# Side-chain substitutions in a nanobody against a bacterial HAD family hydrolase

A loop phenylalanine, contacted by several binder side chains at once, distinguishes this site on a bacterial HAD family hydrolase. The binder is a 114-residue nanobody, numbered sequentially rather than by an antibody scheme. All structures and binding outcomes here are computed predictions, with no affinity measurements behind them.

Target sequence: MYTKGILFDFDGTLTVPGAIDFIKIKALLGCPPEVPILEFIESLDNHKQQRAYSLLDRHEEEAARISFPAQGAEDVIRELKKKDLPLGIITRNSLNAVLIALNNFDHVAADDFAIILTRDDGTPKPDPAGVVIAARKMGIVPEELLLVGDFSLDIIAGHAAGARTVLIVHDATRVIPPHPEPDYMIHHLRELIPLISPLTPILYRK

Starting nanobody: QVQLVESGGGLVQAGGSLRLSCAASGSILSGGIAGWYRQAPGKQRELVAAINKDGDTNYADSVKGRFTLSRDNAKNTVYLQMNSLKPEDTAVYYCNVYKGTDYWGQGTQVTVSS

The predicted pose of the binder on its target:
Amino acid sequence: MYTKGILFDFDGTLTVPGAIDFIKIKALLGCPPEVPILEFIESLDNHKQQRAYSLLDRHEEEAARISFPAQGAEDVIRELKKKDLPLGIITRNSLNAVLIALNNFDHVAADDFAIILTRDDGTPKPDPAGVVIAARKMGIVPEELLLVGDFSLDIIAGHAAGARTVLIVHDATRVIPPHPEPDYMIHHLRELIPLISPLTPILYRK
Amino acid sequence: QVQLVESGGGLVQAGGSLRLSCAASGSILSGGIAGWYRQAPGKQRELVAAINKDGDTNYADSVKGRFTLSRDNAKNTVYLQMNSLKPEDTAVYYCNVYKGTDYWGQGTQVTVSS
């Protein structure tokens, strides 16, 4: 299958990981460490949900100011744009957090993406609906989409939608669930360029 | 054209301090994100600390409270004050400036002995 569009996770994929203090946020919400924050909030009573989302939004927006571009992110995005590949963002973060973080980017702005799907749009990862919506917006089928993320929820959503998946590994000591397995594992975003080029089919680890 | 020159590395005992300096050529420092990455043997290069044009700083969790990043735009220099050094801080430290793309120094070795 030929890659005709790329969908990026934002936090930890286009930005340096670790800006958001999930441990602190979960503690403030009473969320168990093993439970994803959005799923925990959805289990609360309605008025508690509103307060929890307001707290999460505030922390995400504060963290977004220090969500600096990942190594090579702008160069890769610009190179992909020169190839006329439609690009998108899919994130569990709020839209406002994404926009604030993009202020740290020099040459890449929201208008460079055909679609930005956020928590504010509903059906967050691992639900594949966002991936299917993004493919439709790009004028392609999910099988022609490459989904790039740094966490298991990205791989689950992409696999369920029929997209090909790339996992960015930041730390070799991190435990990543093997199921479903990503189609590719990379350590730097620049490694994406060979994956979409017909002249360089081999994935390089270095 | 663009050059980043690190200095201040060396050998130090655990609990000690070092101050790294990075002199940038040209005006790249004032408009970019400047800071330090490090790479220990057998590990990937990781962010240590970085500061954007607005003064917002991002520190790795492992160095918070021990390392202090500062920038002097008049001298085109970025400083990393490293206090309470631990053996796990041993690495090659790279000055980095991001302005549309990444610019890297040659690296300076920091070795913390127990």

In the starting model, binder Ile33, Ala50, Asn52 and Asn58 gather around that phenylalanine, target Phe68. CDR3 reaches target Pro69, Gly72, Glu74, Asp75 and Asp106. Each candidate is built from and compared with the baseline, the best design so far. Residues belong to the binder unless assigned to the target.

## 1. Gly100→Lys

Under Gly100→Lys, predicted affinity for the target goes down sharply. The CDR3 glycine hydrogen-bonds through its backbone to target Asp106, whereas the lysine variant cannot be placed reliably. Despite the nearby acid, this position may lack room for a side chain.

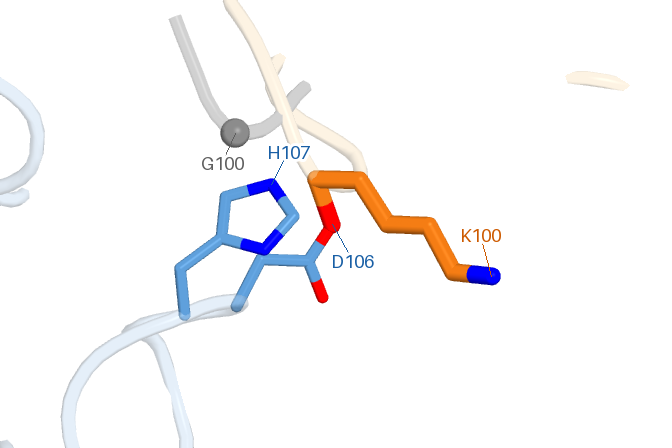
Gly100→Lys near target Asp106 and His107, with the old residue in gray, the new in orange and the target in blue. Dashes in these pictures mark polar contacts in a single prediction; the text goes by what most predictions agree on, which may be fewer bonds.

## 2. Tyr98→Arg

Against the target, Tyr98→Arg makes for a better predicted binder. In CDR3, tyrosine rests against target Pro69 and Glu74 and hydrogen-bonds to the latter. Arginine instead bonds to the backbone of target Pro69, suggesting that this carbonyl is the more useful partner. Arg98 enters the baseline.

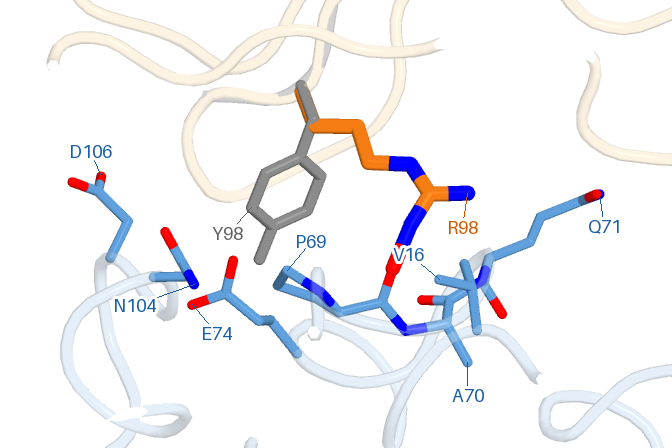
Tyr98→Arg beside target Pro69, Ala70, Gln71 and Glu74.

## 3. Ile33→Met

With Ile33→Met, affinity is expected to decrease greatly. In the baseline, this CDR1 isoleucine nestles against target Phe68, Pro69 and Asn104; methionine yields no dependable complex. Both are hydrophobic, so the compact, branched shape probably matters.

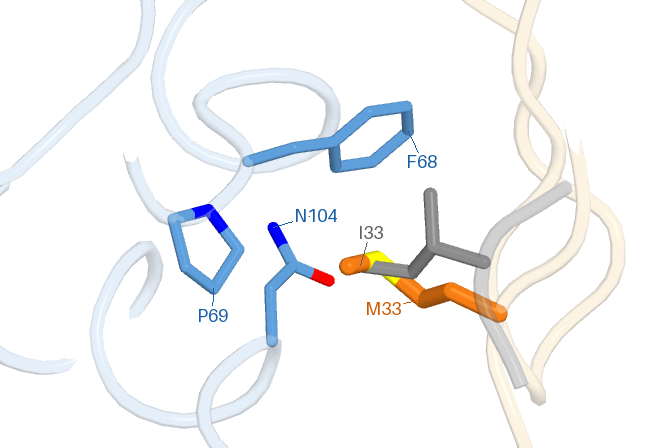
Ile33→Met with target Phe68, Pro69 and Asn104.

## 4. Asp102→Asn

Our model suggests that Asp102→Asn severely hinders recognition of the target. The CDR3 aspartate hydrogen-bonds to the backbone of target Gly72, and the variant's placement is uncertain. A carboxylate may accept that bond better than a neutral amide of similar size.

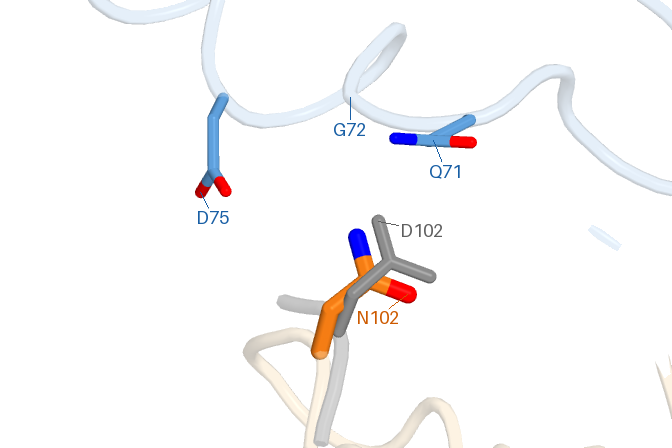
Asp102→Asn, overlaid on the baseline pose, near target Gln71, Gly72 and Asp75.

## 5. Asp56→Ile and Thr101→Arg

Predicted binding by the Asp56→Ile, Thr101→Arg variant trails far behind that of the baseline. Asp56 in CDR2 only grazes target Arg65, Ile66 and Phe68, while Thr101 in CDR3 hydrogen-bonds to Asp75 on a target helix. No trustworthy arrangement emerges for the pair, and their effects cannot be separated.

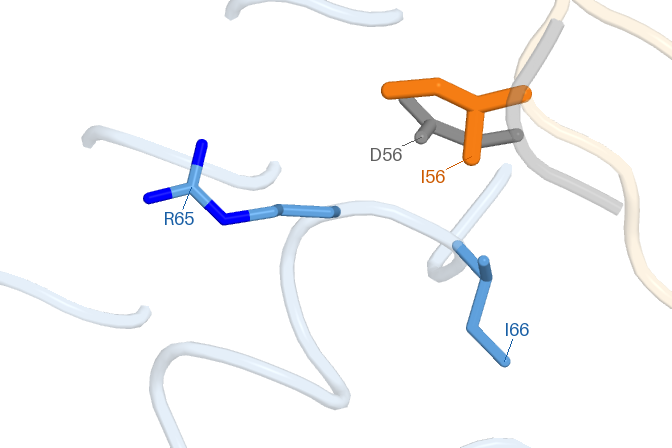
Asp56→Ile beside target Arg65 and Ile66.

## 6. Asn52→Gly

Under Asn52→Gly, computed affinity falls steeply. This CDR2 asparagine lies against target Phe68 and hydrogen-bonds to target Asn104 and the backbone of target Arg65. Glycine has no side chain to bridge them, which plausibly explains why the variant finds no well-defined position.

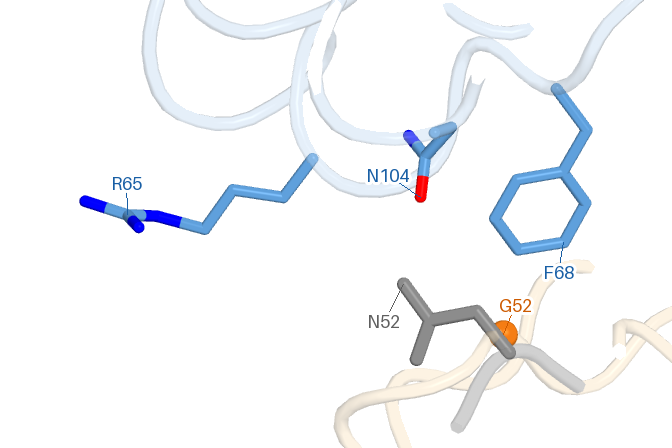
Asn52→Gly, superposed on the baseline pose, with target Arg65, Phe68 and Asn104.

## 7. Asp56→Asn and Asn58→Arg

Together, Asp56→Asn and Asn58→Arg make for a better binder in the model. Position 56 remains peripheral. Arg58, also in CDR2, keeps the asparagine's contacts with target Ile66 and Phe68, including the bond to the Ile66 backbone. It also reaches another target loop, bonding to the backbone of Val16 and Pro17 and leaning on Val16 and Ala19. Elsewhere, Lys53 gains a bond to the backbone of target Asn103.

Arginine's length and multiple hydrogen-bond donors suit such a spread of carbonyls, although this candidate isolates neither substitution. Both join the baseline.

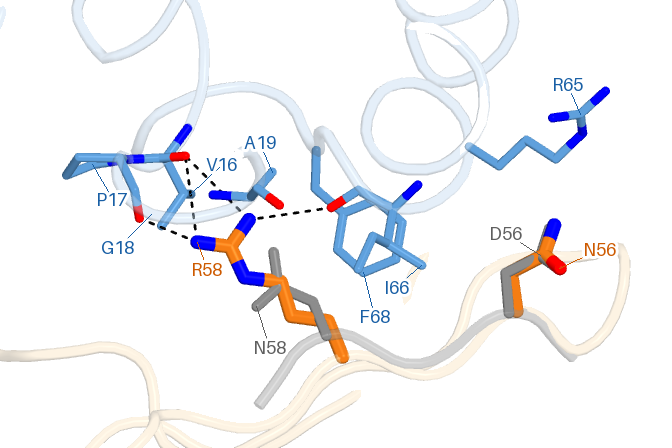
Asp56→Asn and Asn58→Arg with target Val16 to Ala19, Arg65, Ile66 and Phe68.

## 8. Arg58→Ala and Arg98→Asn

With Arg58→Ala and Arg98→Asn, affinity is predicted to decrease markedly. The baseline arginines bond to the target backbone at Val16, Pro17, Ile66 and Pro69, and the variant has no credible binding mode. The shorter side chains may fall short of these partners, but either change could be responsible.

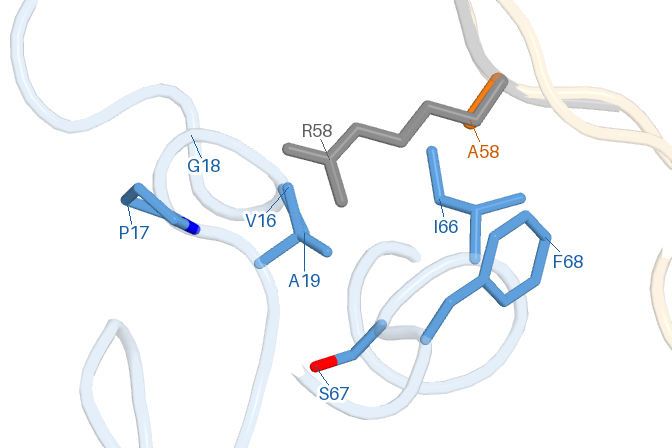
Arg58→Ala, laid onto the baseline pose, near target Val16, Pro17, Ile66 and Phe68.

## 9. Arg98→Gln

Our model suggests that Arg98→Gln enhances recognition of the target. Both residues touch target Pro69 and hydrogen-bond to its backbone, so the contacts do not explain the gain. A smaller, neutral donor appears sufficient. Gln98 is carried forward.

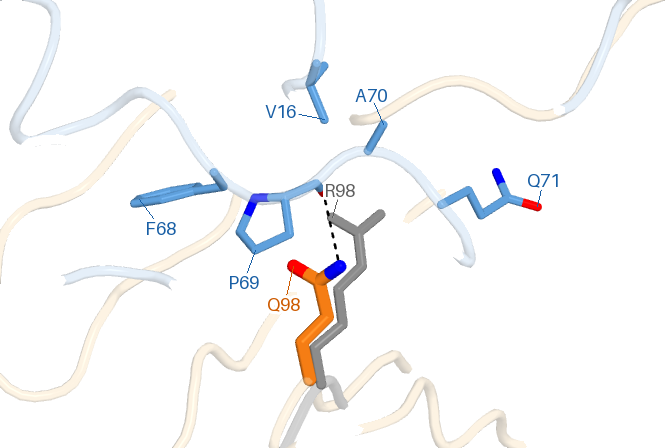
Arg98→Gln beside target Phe68, Pro69, Ala70 and Gln71.

## 10. Arg58→Ala

Modelled binding by the Arg58→Ala variant falls far below that of the baseline. A methyl group cannot reproduce arginine's bonds to target Val16, Pro17 and Ile66, and the complex becomes poorly defined. This substitution is therefore damaging even without an accompanying change at position 98.

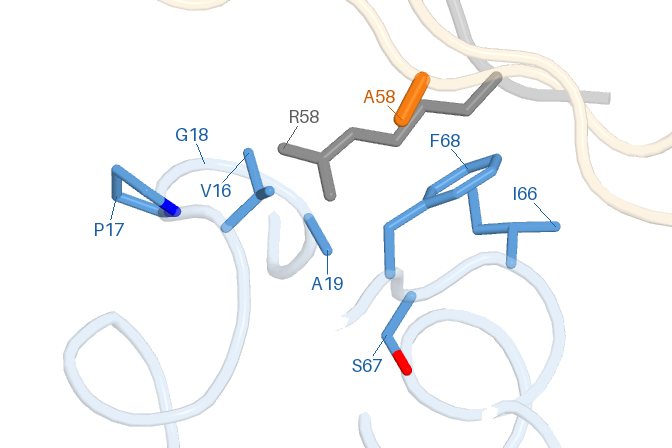
Arg58→Ala with target Val16 to Ala19 and Ile66 to Phe68.

## 11. Arg58→Asn

Under Arg58→Asn, predicted affinity drops heavily. Restoring the starting residue removes arginine's bridge between target Val16 and Ile66 and leaves the binder's orientation unresolved. Because Asn56 is still present, the result points to Arg58 as the likely source of the gain in candidate 7.

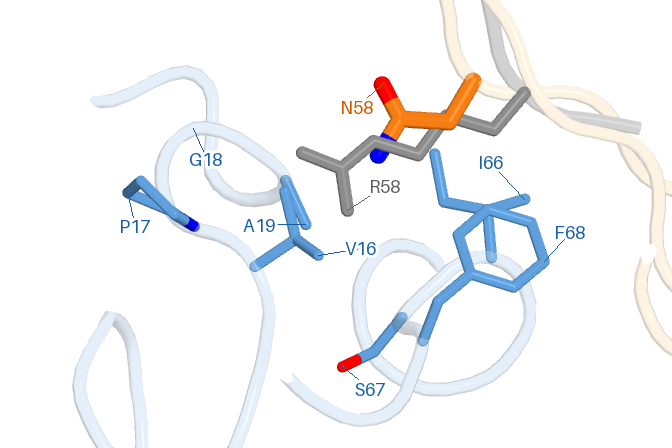
Arg58→Asn near target Val16, Pro17, Ile66 and Phe68.

## 12. Lys53→Tyr

Against the target, Lys53→Tyr makes for a much worse predicted binder. The CDR2 lysine bonds to the backbone of target Asn103. With tyrosine the nanobody sits differently, and the new residue bonds to the target backbone at Pro69, Ala70 and Gln71 while resting on the last two. These contacts apparently do not compensate for leaving the original arrangement.

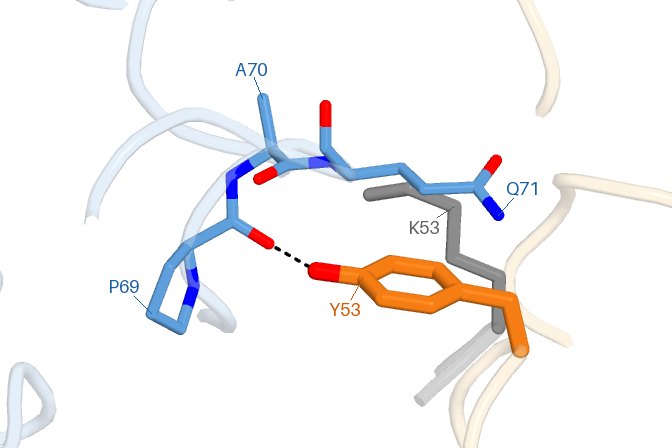
Lys53→Tyr, with the baseline binder laid onto the new pose, near target Pro69, Ala70 and Gln71.

## 13. Asn56→Thr and Arg58→His

With Asn56→Thr and Arg58→His, affinity is expected to decrease substantially. Position 56 shifts its contact from target Arg65 to Ile66, while histidine merely brushes target Pro17 and makes none of arginine's backbone bonds. Ile33 loses target Pro69 and Asn104, and framework Leu47 loses target Val16.

Asn52 gains bonds to the target backbone at Ile66 and Ser67, and Lys53 forms a salt bridge with target Asp106, but these seem a poor exchange. Neither substitution is isolated here.

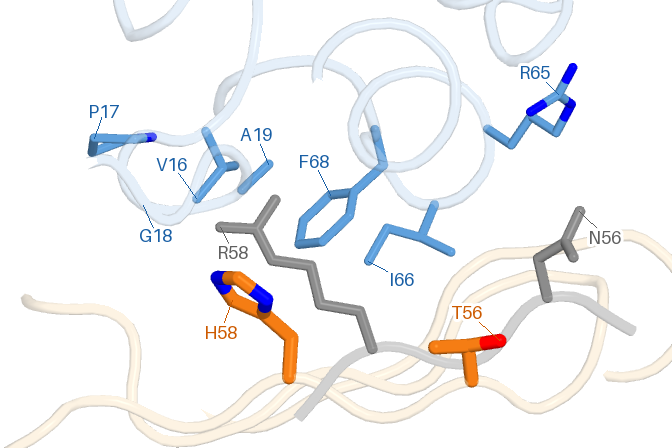
Asn56→Thr and Arg58→His with target Val16, Pro17, Arg65 and Ile66.

## 14. Arg58→Met and Gly100→His

Our model suggests that Arg58→Met with Gly100→His strongly hinders recognition. Methionine is long but lacks arginine's donors. Histidine adds bulk where the baseline glycine's backbone bonds to target Arg78 and Asp106. Either could account for the absence of a convincing complex, in keeping with earlier candidates at both positions.

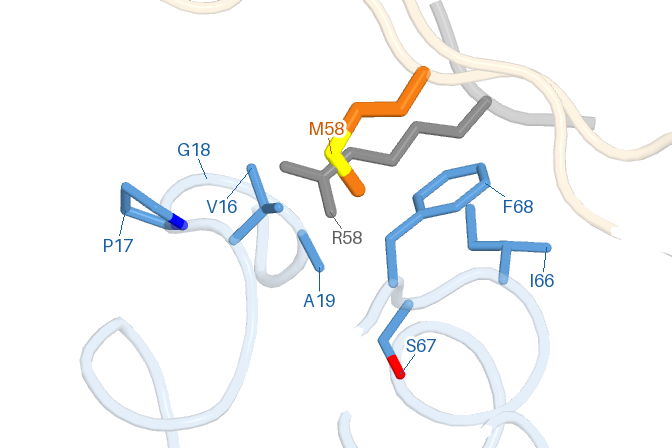
Arg58→Met beside target Val16, Pro17, Ile66 and Phe68.

## 15. Ile33→Lys

Computed binding by the Ile33→Lys variant lags far behind that of the baseline. Lysine retains contact with target Phe68, Pro69 and Asn104, adding a bond to the backbone of the last and a salt bridge to target Asp106. However, Arg58 loses its bond to target Ile66. That loss and the cost of partly burying a charge may outweigh the additions. As with methionine, a flexible chain seems a poor replacement for a branched one.

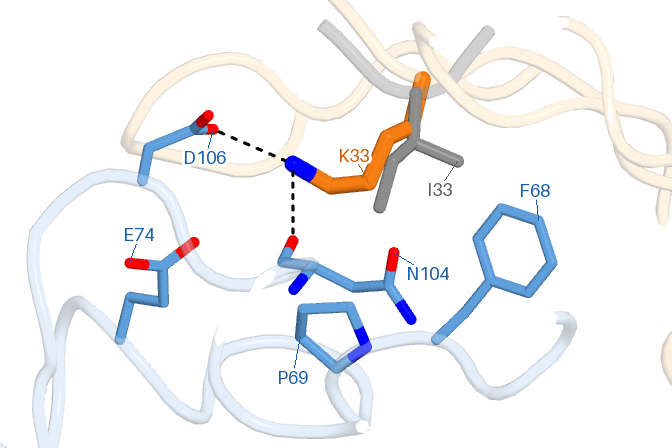
Ile33→Lys with target Phe68, Pro69, Asn104 and Asp106.

## 16. Gln98→Tyr

Under Gln98→Tyr, modelled affinity goes down sharply. Tyrosine regains its hydrogen bond to target Glu74 and still touches target Pro69, but gives up the backbone bond there. Ile33 also loses target Pro69 and Asn104, suggesting that the ring disturbs neighbouring packing. Asp102 no longer lies near the like charge of target Asp75, but any relief appears insufficient.

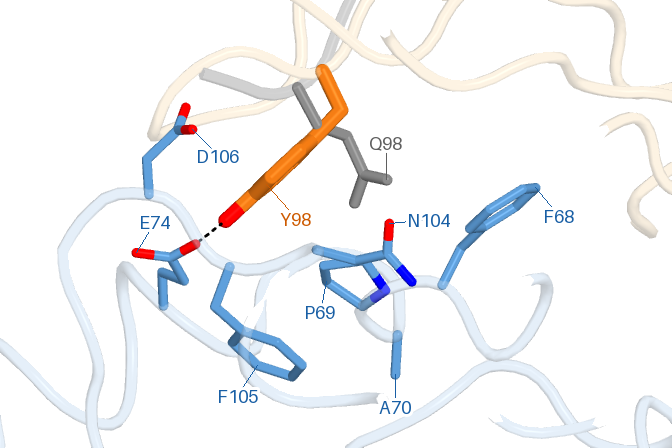
Gln98→Tyr near target Pro69, Glu74 and Asn104.

## 17. Gln98→Tyr and Asp102→Ser

Together, Gln98→Tyr and Asp102→Ser make for a far worse predicted binder. Tyrosine again trades the backbone bond at target Pro69 for a bond to target Glu74. Serine loses the bond to target Gly72 and finds no consistent partner, while Gly100 loses its bond to target Arg78. Tyrosine alone is already harmful, so serine's share is unclear.

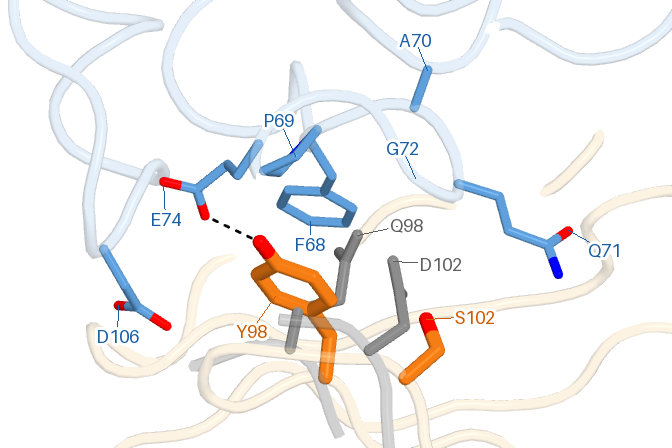
Gln98→Tyr and Asp102→Ser with target Pro69, Gly72 and Glu74.

## Final design and target preferences

Candidate 9 is the best design overall, carrying Asp56→Asn, Asn58→Arg and Tyr98→Gln relative to the start. It is predicted to bind far better than the starting nanobody, and its interface is modelled with confidence.

Final nanobody: QVQLVESGGGLVQAGGSLRLSCAASGSILSGGIAGWYRQAPGKQRELVAAINKDGNTRYADSVKGRFTLSRDNAKNTVYLQMNSLKPEDTAVYYCNVQKGTDYWGQGTQVTVSS

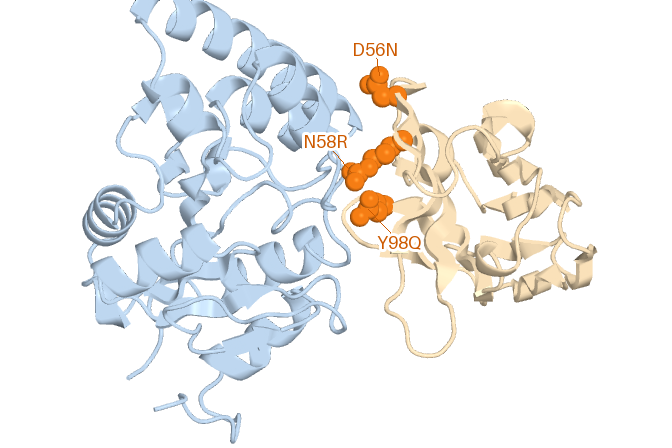
The final complex, with the target in pale blue, the binder in pale orange and the substituted side chains Asn56, Arg58 and Gln98 as orange spheres.

The predictions favor close packing around target Phe68, surrounded by hydrogen bonds to the target backbone. The packing calls for a branched hydrophobic residue at binder position 33 and a bridging amide at 52. For the backbone bonds, the preferred residues are arginine at 58, the neutral donor glutamine at 98, lysine at 53 and aspartate at 102, despite the nearby target Asp75. Position 100 fares best as glycine, while the separate contributions of Asn56 and Thr101 remain unresolved.

The predictions disfavor replacing Arg58, enlarging Gly100, removing the Asn52 side chain, neutralizing Asp102, and placing tyrosine at 53 or 98 or a long flexible chain at 33. They also give no support to gaining a salt bridge with target Asp106 at the expense of existing packing or backbone bonds.